Scientist: The target is DUF4280 domain-containing protein, with the sequence: MSGFLLNTGSTLLCPHAGQVSIITTNVRVKVDGQPAVTFSDTYLVSGCPFTIPPSKPQPCVKVQWLVPATRVRVGGQPVLLQSSSGLCQSAEQIPQGPPNVVMTQVRVKGT

The starting minibinder is: GPSYDDFDPDEFELFIDNVREASGLTTPEELLEVIDEEAEDFDLEFMSKSGETVTATEMAEFVKEYLRRLEAQ

Co-folded model of the target and the binder:
């Protein structure tokens, strides 16, 4: 499935509106003015308020990607697309649902 | 139709990075020799400033122009 590439300026949320921060070493290849992000980059979630009733915290802390781009790479690593699939996970690695790509660039698509 | 000026150099650099990865070549002169062949295998699409979709094979002509301009510097 093709889709718009994610870059460091993309807005991603966990299923509970926690915000995803992207840590990448790519400084060379940019899409719409910001570094493209890849499967090997680090995706951390902060501010997730999820609790198990009655009040036991179990927030999302990271995104585990499952299906990145199949053809497009940066630095030998597959890029991530708006159409890419993954799971937000708690510190115990319990799946919390997919990340939500709220916004990304609209200049470059890939597969 | 779309032209060279519809795209940013960053978009050309993304294309070039993928040609380097696929071919193992690095210099503009080397890349110019293989880019049409490599472009046939790419599944990249670009949006011109006017909103037209440009395929990898169509984009290859603009990327070659970009590479020629880099050599002239």
């Amino acid at each position: 499935m093709s889709g718009f590439l994610l870059n460091t300026g993309s807005t991603l949320l966990c299923p509970h509106a926690g915000q995803v921060s992207i840590i990448t070493t790519n400084v060379r290849v940019k899409v719409d003015g910001q570094p493209a992000v890849t499967f090997s980059d680090t995706y951390l979630v902060s501010g997730c308020p999820f609790t198990i009733p009655p009040s036991k915290p179990q927030p999302c802390v990271k995104v585990q990607w499952l299906v990145p781009a199949t053809r497009v790479r940066v630095g030998g690593q597959p890029v991530l697309l708006q159409s890419s699939s993954g799971l937000c996970q708690s510190a115990e690695q319990i799946p919390q649902g997919p990340p939500n790509v709220v916004m990304t660039q609209v200049r470059v698509k890939g597969t | 139709g779309p032209s060279y000026d519809d795209f940013d150099p960053d978009e050309f650099e993304l294309f070039i990075d993928n040609v380097r990865e696929a071919s193992g070549l690095t210099t503009p002169e080397e890349l110019l020799e293989v880019i049409d062949e490599e472009a046939e295998d790419f599944d990249l699409e670009f949006m011109s400033k006017s909103g037209e979709t440009v395929t990898a094979t169509e984009m290859a002509e603009f990327v070659k122009e970009y590479l020629r301009r880099l050599e002239a510097q």

Colleague: All structures and binding outcomes here are computed, and none has been measured.

Scientist: Is F7E with E21L a gain-of-affinity change to the binder?

Colleague: No, predicted affinity falls. F7 only grazes target R107, as E21 does target G76. The variant has no reliable pose, and such faint contacts don't explain the loss.

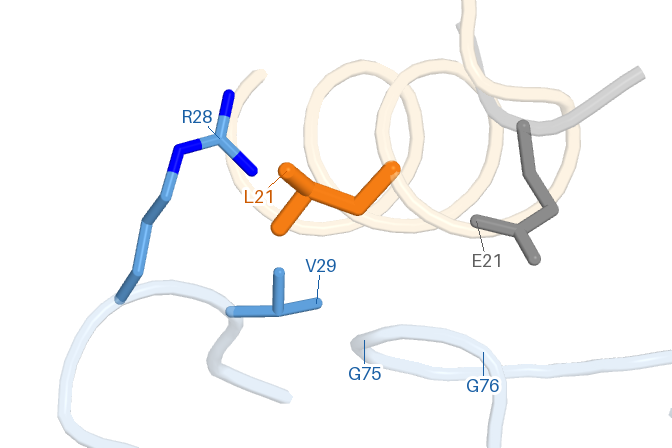
E21L overlaid on the earlier pose near target R28, G75 and G76, with the old side chain gray, the new one orange and target residues blue. Dashes in these pictures mark polar contacts in a single prediction; the discussion ignores those that don't recur across predictions.

Scientist: What's the likely effect of F7M with N18D?

Colleague: A predicted loss in binding, again without a trustworthy pose. N18, in the binder's first helix, hydrogen-bonds to the backbone of target R73. Aspartate lacks asparagine's hydrogen-bond donor, which may matter, though F7M could contribute.

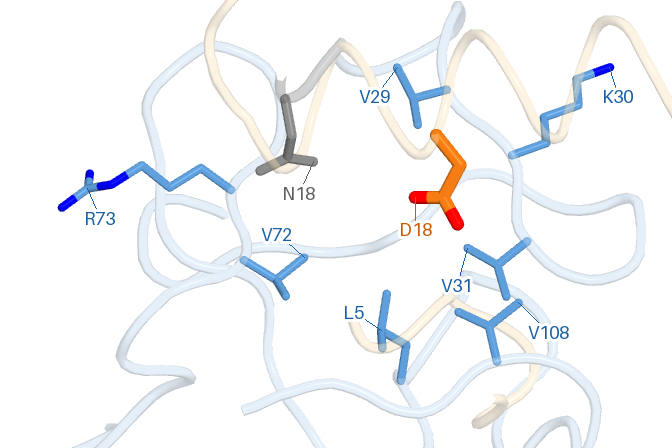
N18D overlaid on the earlier pose near target V72 and R73.

Scientist: What's the effect of E21R with L44Q?

Colleague: Neutral, in the prediction, so the starting design stays. R21 leans against target R73, where repulsion may offset the added contact. On the binder's strand, Q44 keeps leucine's contact with target V72.

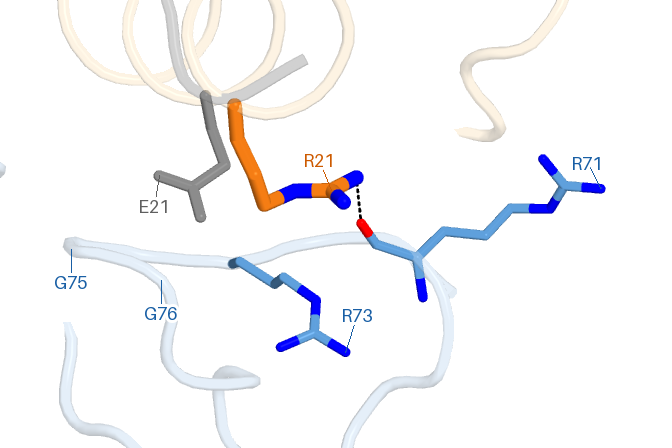
E21R near target R71, R73 and G76.

Scientist: Does D43G impair binding?

Colleague: No, predicted binding improves greatly, making this the best design so far. In the loop before the binder's strand, D43 rests against target R71 and T111. Glycine gives up that packing but keeps the backbone hydrogen bond to T111, while binder L14 gains contact with target V108. Glycine's flexibility may help the strand settle.

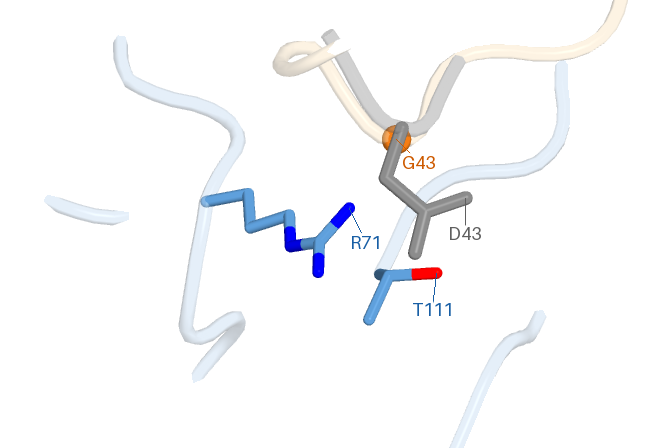
D43G beside target R71 and T111.

Scientist: Building on that, does L14V with E45D raise affinity?

Colleague: No, modelled affinity drops sharply. In the first helix, V14 still touches target V29 but no longer reaches V108. D45 keeps the strand's backbone bond to target K109. Valine may be too short, or aspartate may suit a strand poorly.

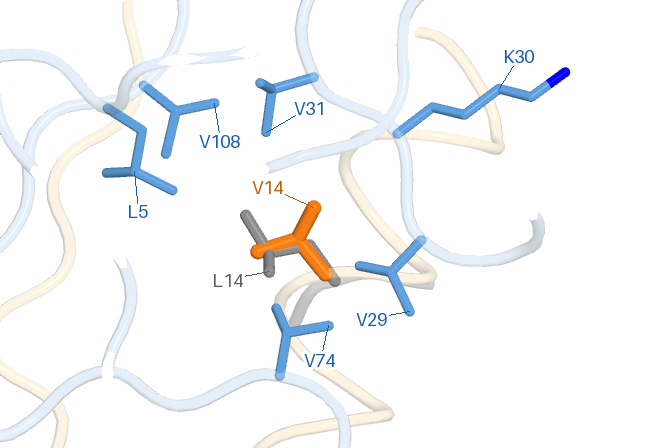
L14V near target V29, V31 and V108.

Scientist: What should we expect from G43R with S48W?

Colleague: A loss in predicted binding. R43 keeps the backbone bond to target T111 and adds packing against R71 and V72, while W48, like serine, only brushes target R107. The extra contact may not repay the loss of glycine.

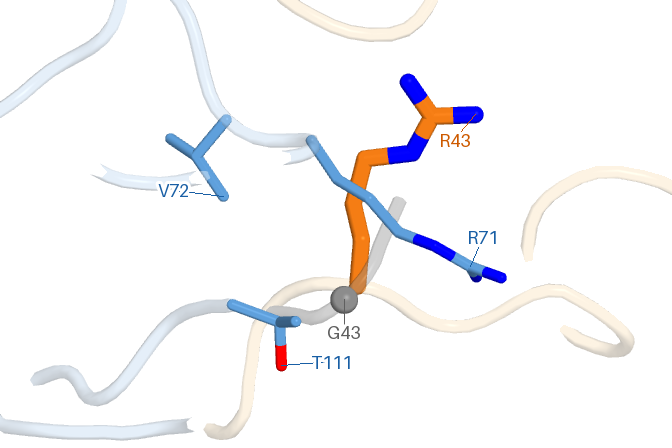
G43R beside target R71, V72 and T111.

Scientist: Briefly, what's the effect of D41Y with F46E?

Colleague: Strongly negative, as computed. Y41 gains packing and a backbone hydrogen bond with target R71, but E46 puts a charge against hydrophobic target V108, where phenylalanine sat. That may unsettle the interface: binder D6 and G43 lose their bonds to target R107 and T111, and binder L14 loses V108.

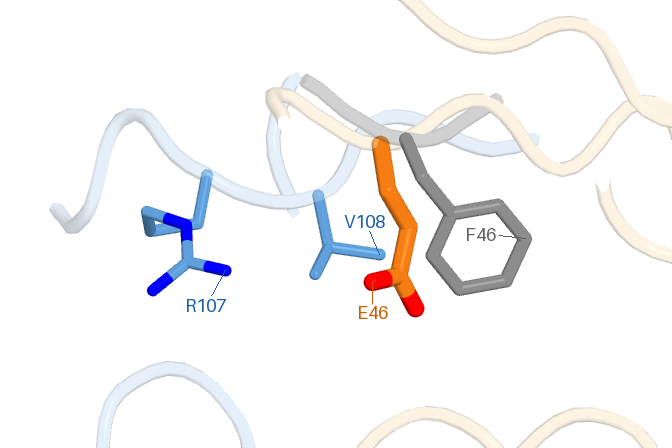
F46E beside target R107 and V108.

Scientist: Does D10Y with E45R impair binding?

Colleague: Yes, predicted binding is impaired. Y10 keeps its contact with target K30 and adds R28, and R45 retains the backbone bond to target K109. Placing arginine near that lysine may be unfavorable, but the contacts show no clear cause.

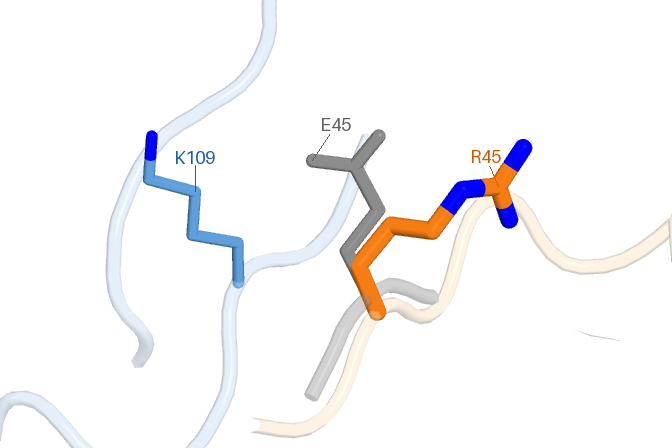
E45R beside target K109.

Scientist: Is L14R with G43N a gain in affinity?

Colleague: No, a large loss is predicted, with no dependable pose. Arginine brings a charge to where leucine meets target V29 and V108, and asparagine replaces the flexible glycine. Either could be costly.

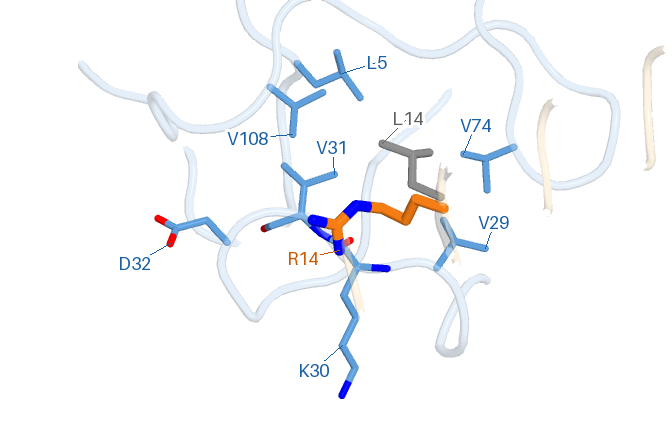
L14R overlaid on the earlier pose near target V29, V31 and V108.

Scientist: What's the likely effect of E21Q?

Colleague: No real change is predicted, and it isn't kept. Where glutamate only skims target R73 and G76, glutamine packs against R73 and hydrogen-bonds to the G76 backbone. Binder L14 loses target V108, perhaps cancelling the benefit.

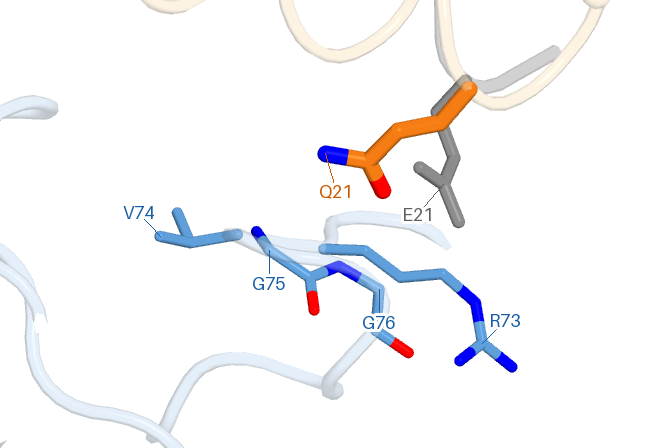
E21Q beside target R73 and G76.

Scientist: How would you sum up E11W with L14I?

Colleague: Very negative for predicted binding, and the pose is uncertain. Tryptophan cannot form the salt bridge from first-helix E11 to target R107, and isoleucine's branching may fit target V29 and V108 less well than leucine's.

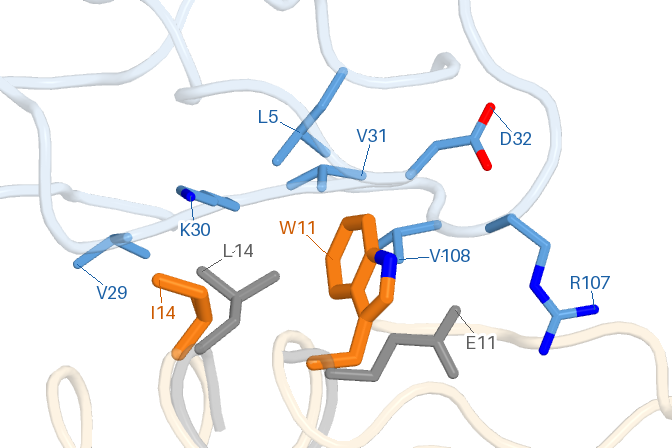
L14I and E11W overlaid on the earlier pose near target V29, R107 and V108.

Scientist: Does N18W impair binding?

Colleague: Yes, severely, in the prediction, and no convincing pose emerges. This single mutation shows that the position matters. Tryptophan is probably too bulky for the spot where asparagine bonds to the backbone of target R73.

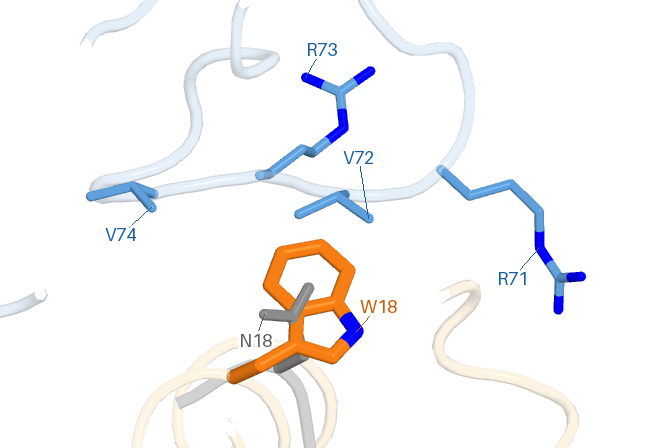
N18W near target V72, R73 and V74.

Scientist: Does E11S with G43D increase affinity?

Colleague: No, computed affinity is much lower, with no reliable pose. Serine cannot make the salt bridge to target R107, and aspartate undoes the favorable glycine mutation beside target T111. Both plausibly contribute.

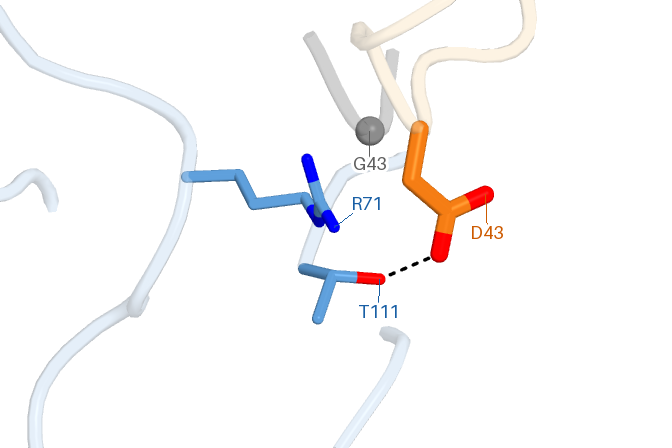
G43D beside target R71 and T111.

Scientist: What's the likely effect of D8P with E40K?

Colleague: A predicted gain, so both join the best design so far. P8 brushes target R107, where aspartate had no steady contact, and K40 loses glutamate's faint touch on target R71. Target V108 now contacts binder E11 instead of L14. Proline may stiffen the loop before the first helix, but neither mutation can be credited alone.

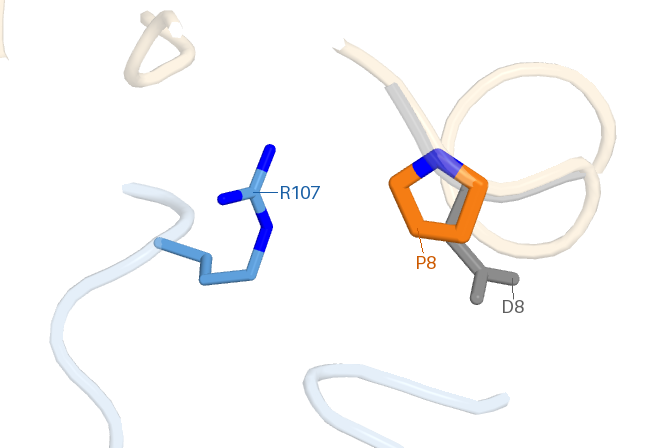
D8P near target R107.

Scientist: What's the effect of E38A with F42I?

Colleague: Positive, as modelled, and both are carried forward. Position 38, in the binder's second helix, has no lasting target contact either way. In the following loop, I42 grazes target V72 as well as R71, and binder N18 gains packing against V72. A subtle repositioning is possible, though direct contacts explain little.

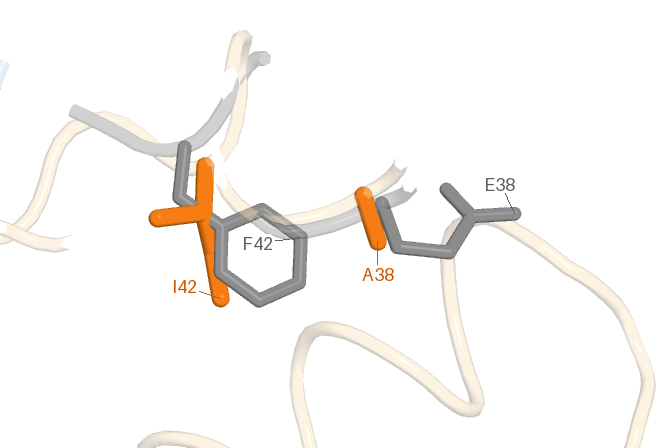
F42I and E38A, with no target residue close enough to draw.

Scientist: Does D10Y with G43T impair binding?

Colleague: Yes, predicted binding is far weaker. Y10 spreads from target K30 to V31, D32 and G33, bonding to the G33 backbone. T43 packs against target R71 and T111 and hydrogen-bonds to T111, but glycine's backbone-to-backbone bond is gone, and binder N18 loses target V72. Backbone pairing may matter more than these added contacts.

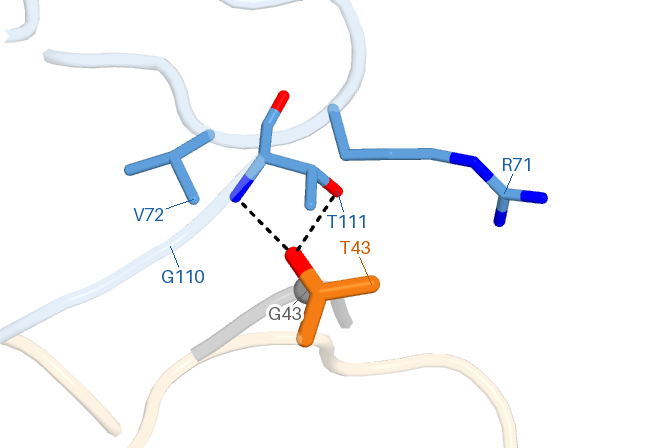
G43T near target R71, V72 and T111.

Scientist: Is L14W with S48Y a gain-of-affinity change?

Colleague: No, expected affinity falls steeply, and the binder cannot be placed with confidence. S48 hardly reaches target R107, while L14 sits against target V29, so crowding by tryptophan seems the likelier cause, though it isn't isolated.

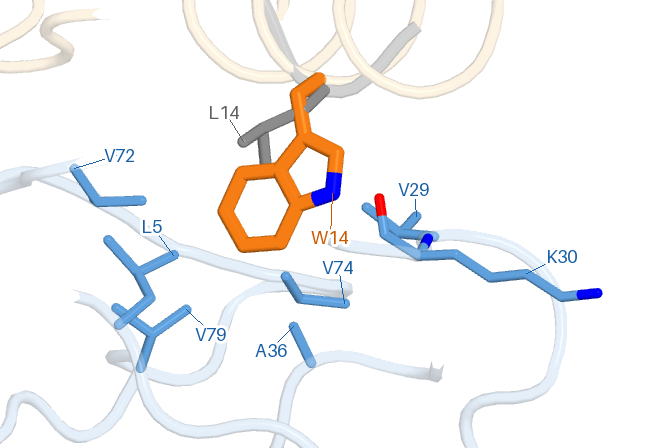
L14W overlaid on the earlier pose near target L5, V29 and V74.

Scientist: What's the likely effect of K40E with L44K?

Colleague: A large predicted loss, with no credible pose. K40, only lightly touching target R71, reverts to the starting glutamate. Lysine at 44 puts a charge where leucine meets target V72, which may be harder to accommodate than the neutral glutamine seen earlier.

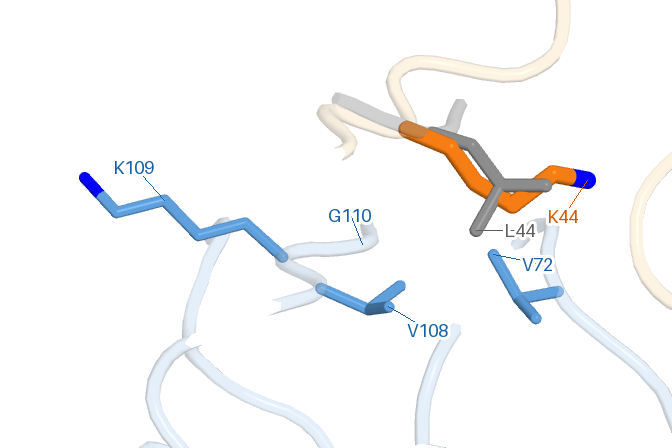
L44K near target V72, V108 and K109.

Scientist: Which design is best overall?

Colleague: The one carrying D8P, E38A, E40K, F42I and D43G, which has a confidently modelled interface and is predicted to bind far better than the start: GPSYDDFPPDEFELFIDNVREASGLTTPEELLEVIDEAAKDIGLEFMSKSGETVTATEMAEFVKEYLRRLEAQ

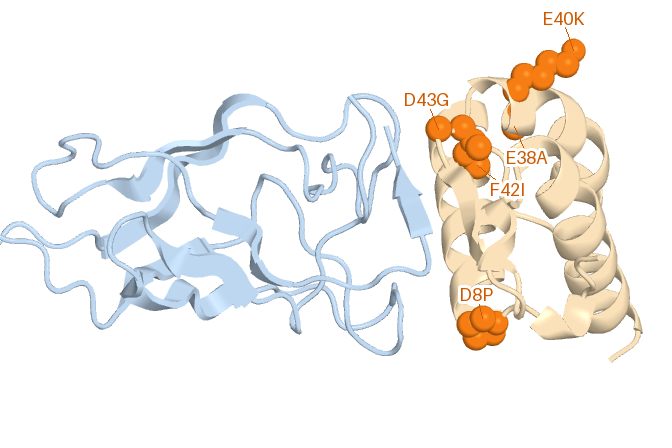
The final complex, with the target pale blue, the binder pale orange and side chains that differ from the start as orange spheres.

Scientist: What does this target want from a binder?

Colleague: The predictions favor backbone pairing of binder G43, E45 and M47 with target T111, K109 and R107, with glycine at 43 the clearest single gain. They favor hydrophobic side chains against the target's valines: binder L14 on V29, L44 on V72 and F46 on V108. Around these, acidic binder E11 and D17 pair with target R107 and R28, and the small amide of binder N18 bonds to the backbone of target R73. Binder position 21 appears more tolerant.

They argue against bulk at binder position 18. From paired mutations, and so less certainly, they also argue against replacing L14, removing the E11 salt bridge or putting charges at 44 and 46. Extra contacts alone are no sign of better predicted binding.